The binder covers a mostly helical patch near the N-terminus of its target, a tetratricopeptide repeat protein from Actinomycetes. Alanines, a valine and a threonine form a low-relief strip along this surface, bordered by aromatic side chains, with charged residues toward one end and a glutamine and a leucine at the other.

Target sequence: MRKRALDLLKGTADRRVKAATWDAYGYAHHQLGQHQQATDCYRQTLELYRHLGERFGEAETLTRLGDSHHAADETAAARDTWQRALAILDDLGHPDAVQVRTTLNTLT

The starting design is a 92-residue minibinder: QSKYSSYVLFIESEEGKKFLAALNRGDLEAAAKYLIKLLDKLADEPDVPEELIAILAALAENFAEASSISEETAKKLRKRWEKFKKKQKKKQ

Co-folded model of the target and the binder:
Amino acid sequence: MRKRALDLLKGTADRRVKAATWDAYGYAHHQLGQHQQATDCYRQTLELYRHLGERFGEAETLTRLGDSHHAADETAAARDTWQRALAILDDLGHPDAVQVRTTLNTLT
Amino acid sequence: QSKYSSYVLFIESEEGKKFLAALNRGDLEAAAKYLIKLLDKLADEPDVPEELIAILAALAENFAEASSISEETAKKLRKRWEKFKKKQKKKQ
């Protein structure tokens, strides 16, 4: 029991590092206009945050993924992705929902 | 030229490529060591964007707390991060 709990804590910390790194590379690719590479990175981040149960990290990543879709003129994908982020933020009662909702309302 | 060069260095430098390769093979110790080298190179860039600085802060924090890296490497990373931050502060 105690050993298994310690093993889970170790795996969680390492998975957080991987999520942070993929997020960083996704953002860097996004800033360079390399939107397919940014999208690929953010999907790795999403997978890790979902495994970790990190609801806020998942929502932040979905927001950035939506931003990359929007920058690539993929409006439908951007809307869908931002709507998923908003759903999580609303469920958490998180104030970032205001900004995401504003972004969605501006879209069309 | 200057802000995009920092993002290019982060991704496309030898250190950046090795950092990602180490991460992909699950070698967080090696990845942390390459992150230290990346911080050193980025410290010499004339104009590192604030958004990249915030990203690097998150990386340094998460790597320093990772269970898979040695205490020696974590201490070195914290020290190089503090040096990087000091370099980014403009002359007072």
């Amino acid at each position: 029991m105690r050993k298994r709990a310690l093993d889970l804590l170790k795996g969680t910390a390492d998975r957080r590092v991987k999520a942070a790194t993929w997020d960083a590379y996704g953002y860097a690719h996004h800033q360079l206009g390399q939107h397919q590479q940014a999208t690929d990175c953010y999907r790795q981040t999403l997978e890790l945050y979902r495994h970790l149960g990190e609801r806020f990290g998942e929502a932040e990543t979905l927001t950035r993924l939506g931003d990359s879709h929007h920058a690539a003129d993929e409006t439908a994908a951007a809307r869908d992705t931002w709507q998923r982020a908003l759903a999580i933020l609303d469920d958490l009662g998180h104030p970032d929902a205001v900004q995401v909702r504003t972004t969605l309302n501006t879209l069309t | 030229q200057s802000k995009y060069s920092s993002y290019v260095l982060f991704i496309e430098s030898e250190e950046g490529k090795k950092f990602l390769a180490a991460l992909n093979r699950g070698d967080l110790e090696a990845a942390a060591k390459y992150l230290i080298k990346l911080l050193d190179k980025l410290a010499d860039e004339p104009d590192v964007p604030e958004e990249l600085i915030a990203i690097l802060a998150a990386l340094a924090e998460n790597f320093a707390e990772a269970s898979s890296i040695s205490e020696e490497t974590a201490k070195k990373l914290r020290k190089r991060w503090e040096k990087f931050k000091k370099k980014q502060k403009k002359k007072q």

In the binder's first helix, Tyr4, Tyr7, Val8, Phe10 and Ile11 face the target between Ala24 and Leu32. Its second helix meets target Lys18, Thr21, Trp22 and Tyr25, and its third touches Asp14. The fourth runs from target Tyr27 to Val17, and the following loop reaches Lys10 and Asp14.

All structures and binding changes here come from computational prediction, with nothing measured in the lab. Each mutant is made from, and compared with, the best design so far, called the template.

The first mutant combines p.Phe10Tyr in helix 1 with p.Leu28Ala in helix 3, and it ranks far lower. In the template, Phe10 lies against target Ala24, Tyr25 and Ala28, while Leu28 touches target Asp14. The mutant cannot be placed reliably on the target, and this pair alone cannot separate the effect of the added hydroxyl from that of the shortened side chain.

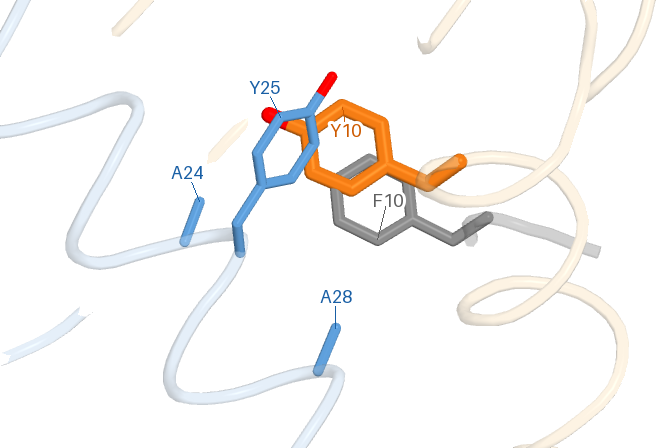
The p.Phe10Tyr site, with the old side chain in gray, the new one in orange and target Ala24, Tyr25 and Ala28 in blue. Only one of the repeated predictions is pictured each time, with dashes for its possible hydrogen bonds; the discussion ignores those that don't recur across predictions.

With p.Leu59Lys in helix 4, the modelled interaction gets weaker. Lysine keeps leucine's contacts with target Ala20, Thr21 and Ala24 and adds a hydrogen bond to the Ala20 backbone. However, binder Asn62 leaves Ala20, and binder Ser67 loses its hydrogen bonds to target Asp14. Holding a charge against this largely nonpolar patch probably costs more than the new bond repays.

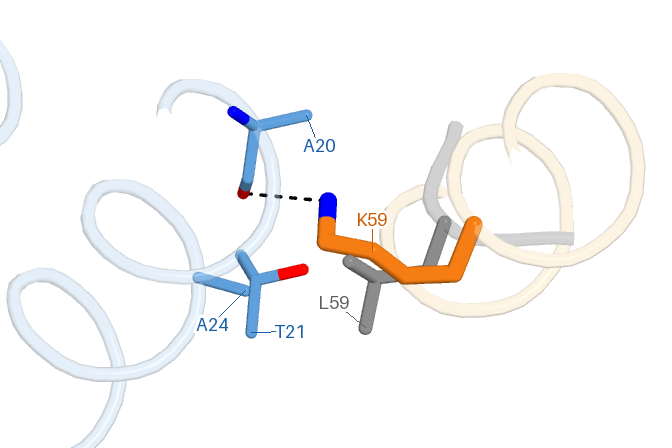
Mutation p.Leu59Lys beside target Ala20, Thr21 and Ala24.

Mutation p.Ile11Val in helix 1 gives a better predicted binder, which becomes the template. Isoleucine touches target Tyr25, Ala28 and His29, whereas valine, one carbon smaller, touches only Tyr25 and His29. The gain comes without any new contact, so perhaps the smaller branched side chain simply lets the helices settle together more easily.

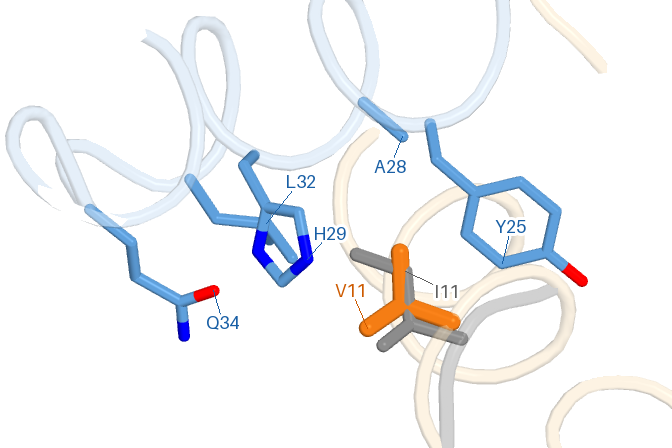
Mutation p.Ile11Val among target Tyr25, Ala28, His29, Leu32 and Gln34.

Pairing p.Phe10Asn with p.Asn62Trp produces a mutant that badly underperforms in silico. The template's Phe10 has its ring contacts and now a backbone hydrogen bond to target Tyr25, while Asn62 in helix 4 rests on target Val17. No dependable binding arrangement emerges for the mutant. The loss of a hydrophobic ring, the arrival of a bulky indole, or both could be responsible.

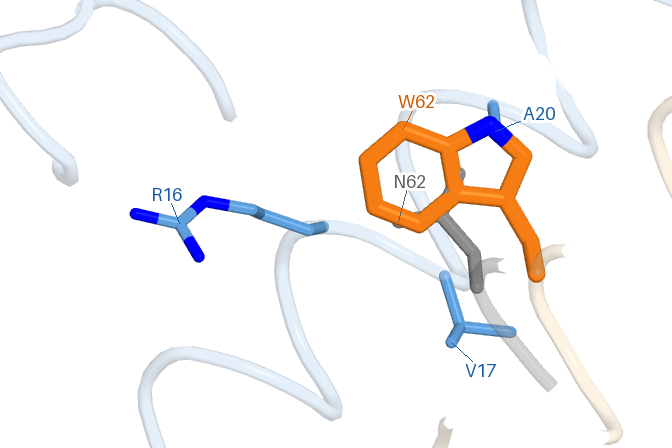
Mutation p.Asn62Trp with target Arg16, Val17 and Ala20.

On its own, p.Phe10Tyr ranks lower than the template. Tyrosine retains the contacts with target Ala24, Tyr25 and Ala28, including the backbone hydrogen bond, so these do not explain the drop. Its hydroxyl may be shielded from water without finding a partner. The larger loss in the first mutant suggests that p.Leu28Ala also did harm there, although the templates differ.

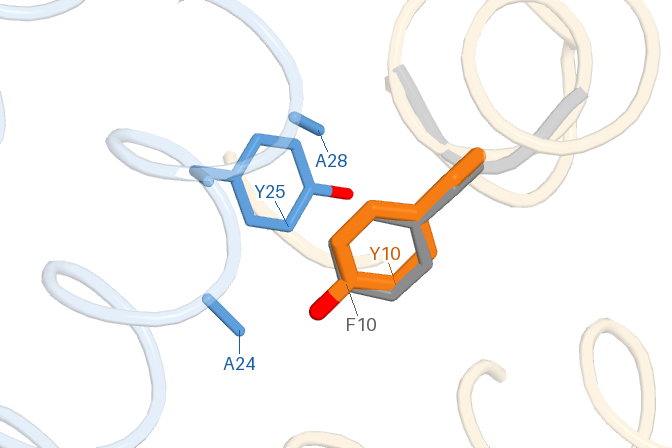
Mutation p.Phe10Tyr facing target Ala24, Tyr25 and Ala28.

The modelled interaction gets stronger with p.Leu28Ile, and this mutation is carried forward. Both isomers lie against target Asp14, leaving the gain without an obvious cause among the contacts. Isoleucine branches closer to the backbone, which may present the same hydrophobic bulk in a more suitable shape at this edge of the interface.

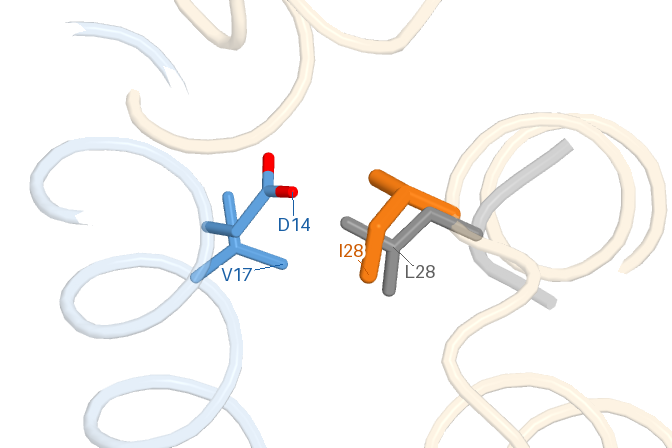
Mutation p.Leu28Ile next to target Asp14 and Val17.

Back in helix 1, p.Val8Ala leaves the ranking about the same, and the template keeps valine. Alanine only grazes target Leu32, against which valine sits, and binder Phe10 loses its contact with target Ala28. Neither contact appears to contribute much by itself.

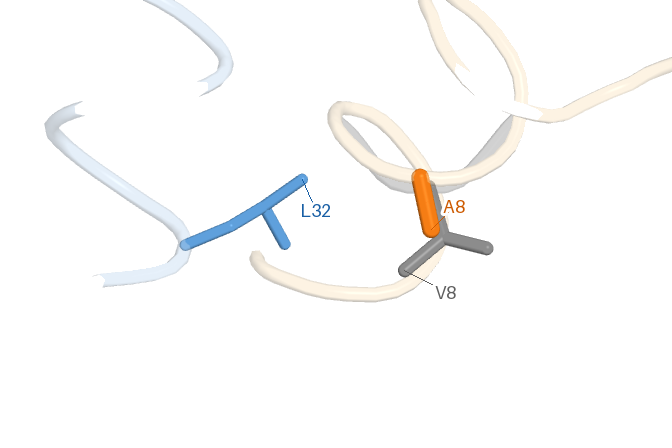
Mutation p.Val8Ala opposite target Leu32.

The mutant carrying p.Tyr4Trp and p.Glu51Ile is a poorer predicted binder. Tryptophan in helix 1 meets target Gln31 and Leu32 just as tyrosine does, and isoleucine in helix 4 takes over glutamate's contact with target Tyr27. The more hydrophobic side chains find no new partners, and the contacts do not reveal which mutation causes the loss.

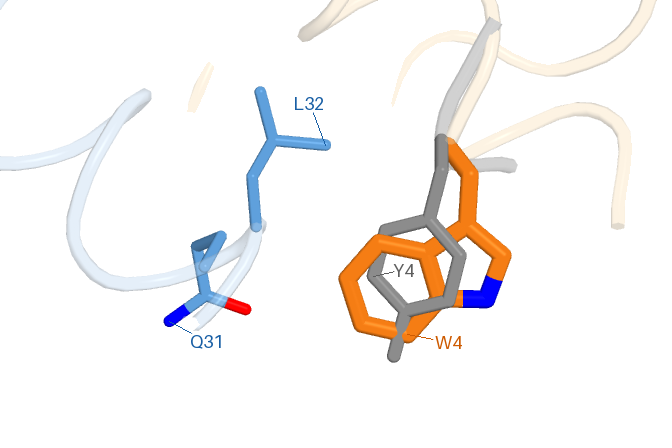
Mutation p.Tyr4Trp alongside target Gln31 and Leu32.

In helix 2, p.Leu23Tyr makes the modelled interaction much weaker. Tyrosine still touches target Lys18 and Thr21, but binder Leu20 parts from target Trp22, and the backbone hydrogen bond from binder Phe10 to target Tyr25 disappears. These losses elsewhere suggest that the ring is too large for its place and props the surfaces apart.

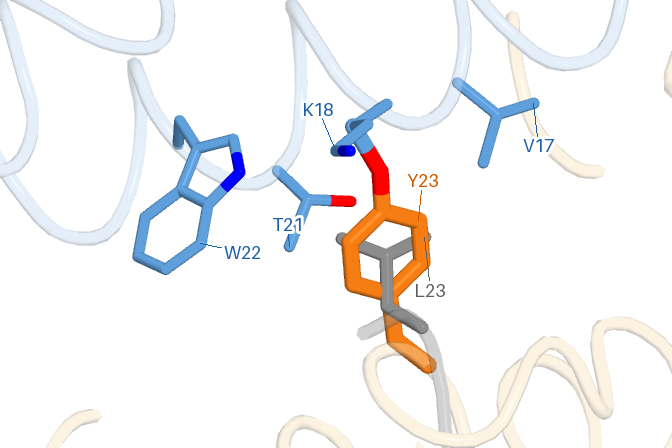
Mutation p.Leu23Tyr with target Val17, Lys18, Thr21 and Trp22.

The p.Val11Met mutant underperforms in silico. Methionine reaches target Ala28 and Leu32 in addition to valine's partners, Tyr25 and His29, yet binder Phe10 loses its backbone hydrogen bond to Tyr25. Touching more of the target need not help: the longer, more flexible side chain plausibly disturbs the fit of its neighbor.

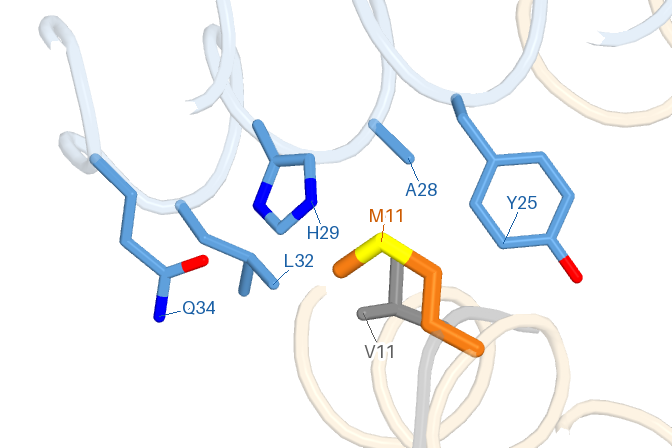
Mutation p.Val11Met among target Tyr25, Ala28, His29, Leu32 and Gln34.

Introducing p.Tyr7Gln in helix 1 gives a far poorer predicted binder. The template's tyrosine spreads across target Tyr27, Ala28, Gln31 and Leu32, while with glutamine the binder's position becomes too uncertain to interpret. Glutamine can form hydrogen bonds, but it lacks the broad, flat face that probably holds this part of the interface together.

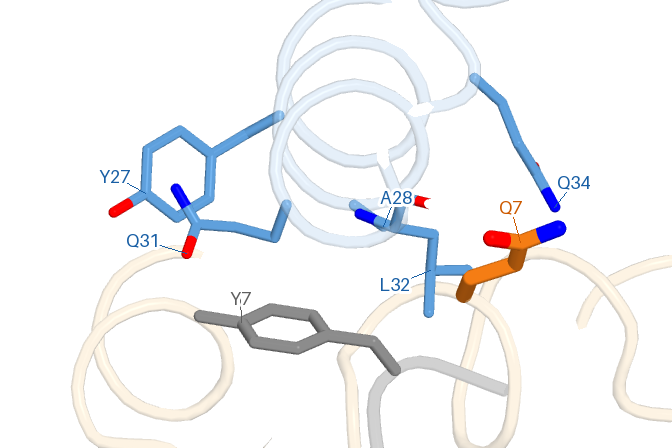
Mutation p.Tyr7Gln, overlaid on the template's pose, with target Tyr27, Ala28, Gln31, Leu32 and Gln34.

In the loop after helix 4, p.Ser67Pro ranks lower. Proline keeps serine's contact with target Lys10 and adds Ala13, but binder Phe10 and Asn62 lose touch with target Ala28 and Ala20, respectively. Proline restricts the backbone and has neither a hydroxyl nor an amide hydrogen, so it may change how the loop seats the rest of the binder.

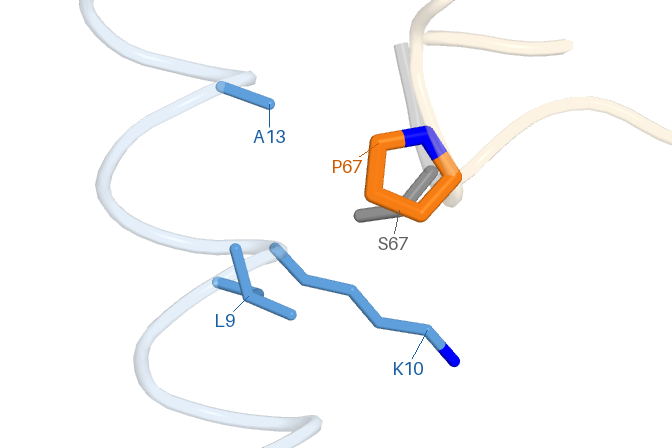
Mutation p.Ser67Pro near target Leu9, Lys10 and Ala13.

Mutation p.Phe63Leu in helix 4 weakens the modelled interaction. Either side chain contacts target Val17, which binder Leu23 now also reaches. Meanwhile, binder Asn62 leaves target Ala20, and binder Ser68 loses its hydrogen bond to target Asp14. The aromatic ring may help position the end of the helix and the adjoining loop.

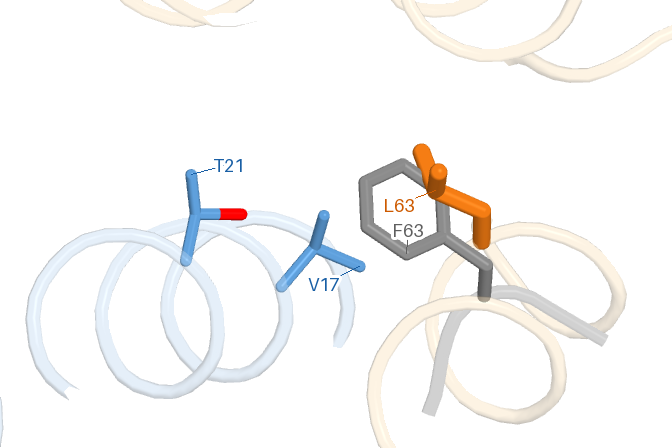
Mutation p.Phe63Leu beside target Val17 and Thr21.

With p.Val11Tyr, the design ranks far lower. Valine fits against target Tyr25 and His29, whereas tyrosine yields no trustworthy model of the complex. Crowding is the likely reason, and it fits the series at this position: isoleucine and methionine both trail valine, and the large, rigid ring trails it by a wide margin.

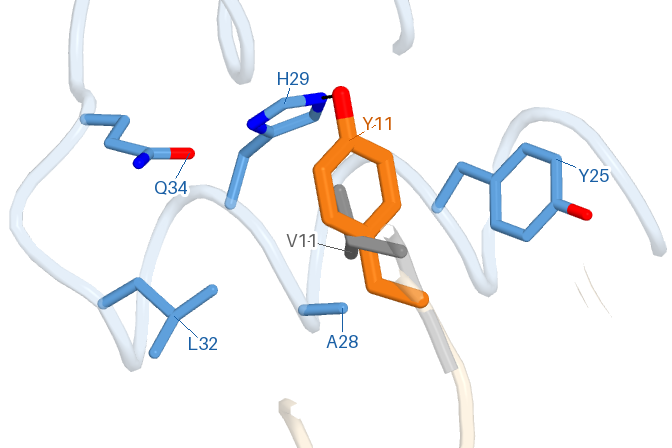
Mutation p.Val11Tyr among target Tyr25, Ala28, His29, Leu32 and Gln34.

Together, p.Leu23Ala and p.Glu65Ala outperform the template in silico, and both are kept. Ala23 gives up leucine's contact with target Lys18 but retains Thr21. In helix 4, Ala65 just brushes target Ala13, where glutamate has no consistent partner. New hydrogen bonds link the backbone of binder Asn24 to target Lys18, its side chain to target Trp22, and binder Ser67 to the backbone of target Lys10. Less bulk at position 23 may let helix 2 approach more closely, in keeping with the tyrosine result, but neither mutation is tested alone.

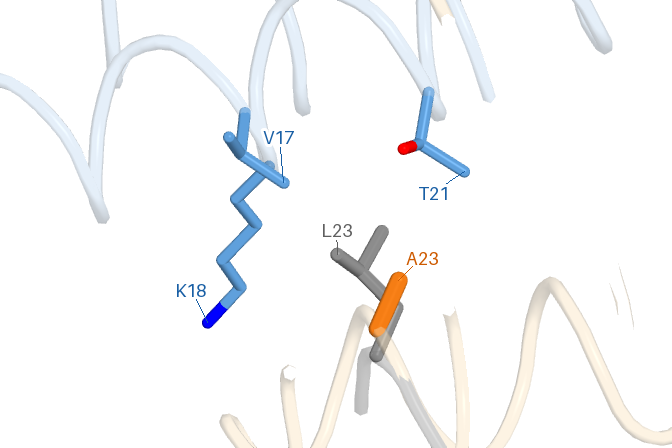
Mutation p.Leu23Ala facing target Val17, Lys18 and Thr21.

Combining p.Phe10Ile with p.Leu20Glu leaves predicted binding about level, so the template stands. Ile10 keeps target Tyr25, Ala28 and the backbone hydrogen bond but misses Ala24. In helix 2, Glu20 keeps target Tyr25 but misses Trp22. The hydrogen bonds from binder Asn24 to target Trp22 and from binder Ser67 to target Lys10 also vanish. The contacts do not explain why these losses are tolerated, and one mutation could be offsetting the other.

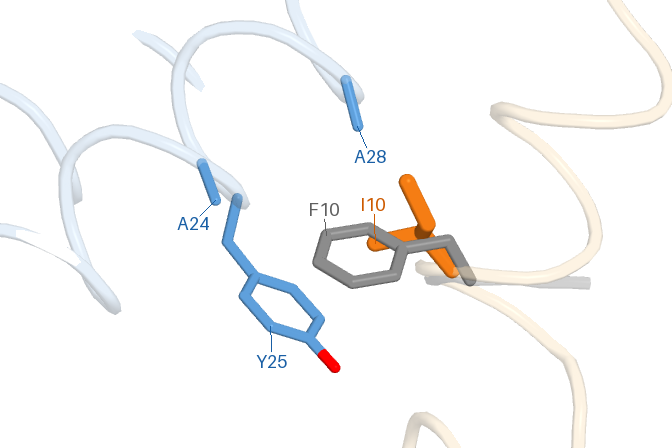
Mutation p.Phe10Ile with target Ala24, Tyr25 and Ala28.

The p.Asn24Gln mutant, altered in helix 2, ranks about even with the template and is not carried forward. Glutamine still lies against target Trp22 and hydrogen bonds to it, although the backbone bond to target Lys18 is gone. An amide of either length seems to serve here.

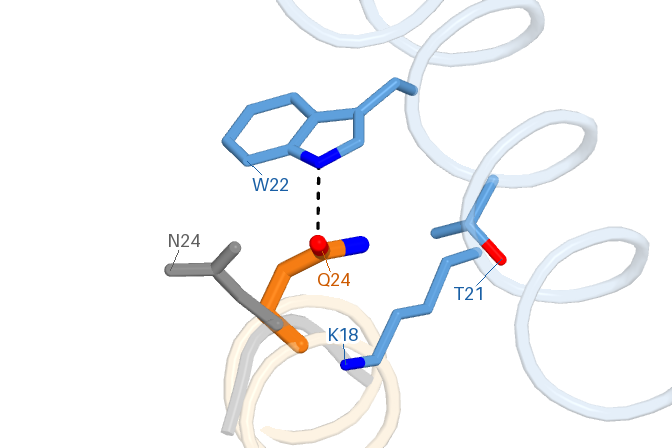
Mutation p.Asn24Gln next to target Lys18, Thr21 and Trp22.

After p.Tyr7Asn, the modelled interaction is far weaker. Of tyrosine's target partners, Tyr27, Ala28, Gln31 and Leu32, asparagine keeps only Gln31, and the binder shifts. Binder Val8 leaves target Leu32, and binder Phe10 loses both packing and hydrogen bonding with target Tyr25. In the new arrangement, the backbone of binder Leu20 bonds to Tyr25 and binder Leu52 meets target Tyr27, but binder Glu51 comes near the similarly negative target Asp67. As with glutamine, an amide seems unable to replace the ring as an anchor.

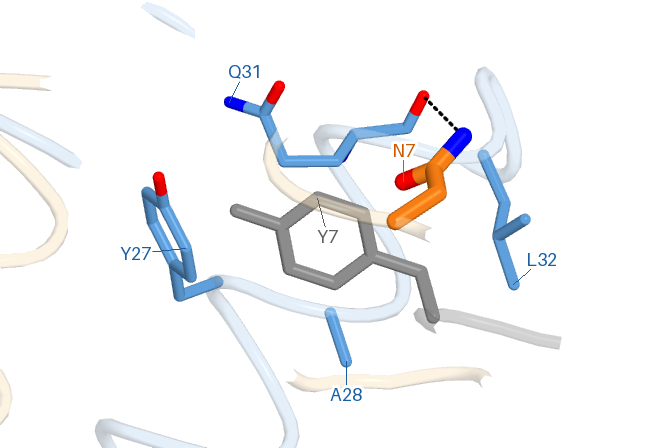
Mutation p.Tyr7Asn opposite target Tyr27, Ala28, Gln31 and Leu32.

Mutation p.Glu51Gly makes little difference in silico, and the template keeps glutamate. Glycine scarcely reaches target Tyr27, against which glutamate rests, so that contact appears dispensable. This tolerance casts some suspicion on p.Tyr4Trp in the earlier pair, though isoleucine at position 51 could carry a cost that glycine does not.

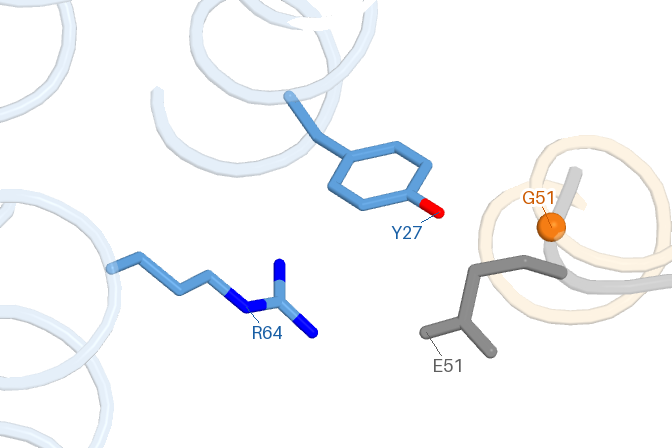
Mutation p.Glu51Gly with target Tyr27 and Arg64.

The best design overall carries p.Ile11Val, p.Leu23Ala, p.Leu28Ile and p.Glu65Ala. It ranks far higher than the starting design, and its interface is predicted with confidence. In this model, binder Ile28 touches target Val17 as well as Asp14, and binder Val11 reaches target Ala28.

Final sequence: QSKYSSYVLFVESEEGKKFLAAANRGDIEAAAKYLIKLLDKLADEPDVPEELIAILAALAENFAAASSISEETAKKLRKRWEKFKKKQKKKQ

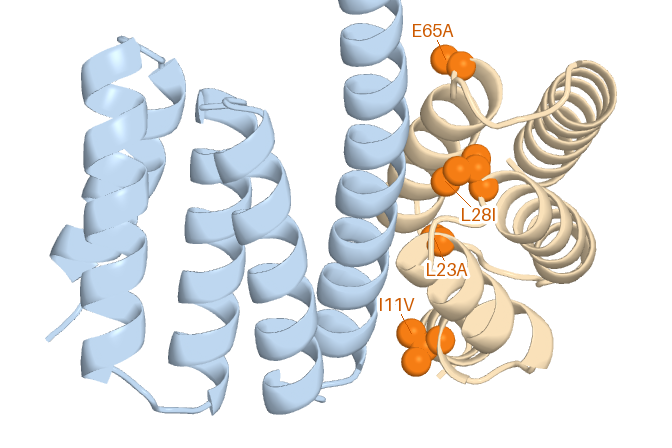
The final complex, with the target in pale blue, the binder in pale orange and the side chains that differ from the start as orange spheres.

Against this target, the predictions favor a binder that covers the alanine-rich strip with well-fitted aromatic and aliphatic side chains. The clearest anchor is binder Tyr7, whose ring spans target Tyr27, Ala28, Gln31 and Leu32. Binder position 10 suits a nonpolar residue against target Tyr25, with phenylalanine preferred to tyrosine and isoleucine tolerated in the one pairing tried. Farther along, binder Leu59 covers target Ala20, Thr21 and Ala24, while binder Phe63 and Ile28 meet target Val17, each preferred to leucine.

Between these anchors, the predictions favor small side chains: valine at binder position 11, and alanine at 23 as tested together with Ala65. At the rim they are compatible with either amide at position 24, bonding to target Trp22, and they prefer serine to proline at 67, near target Lys10. Binder positions 8 and 51 can be trimmed with little predicted effect. The changes to avoid are an amide in place of the ring at 7, added bulk at 11 or 23, a hydroxyl on the ring at 10, a lysine at 59 and a proline at 67.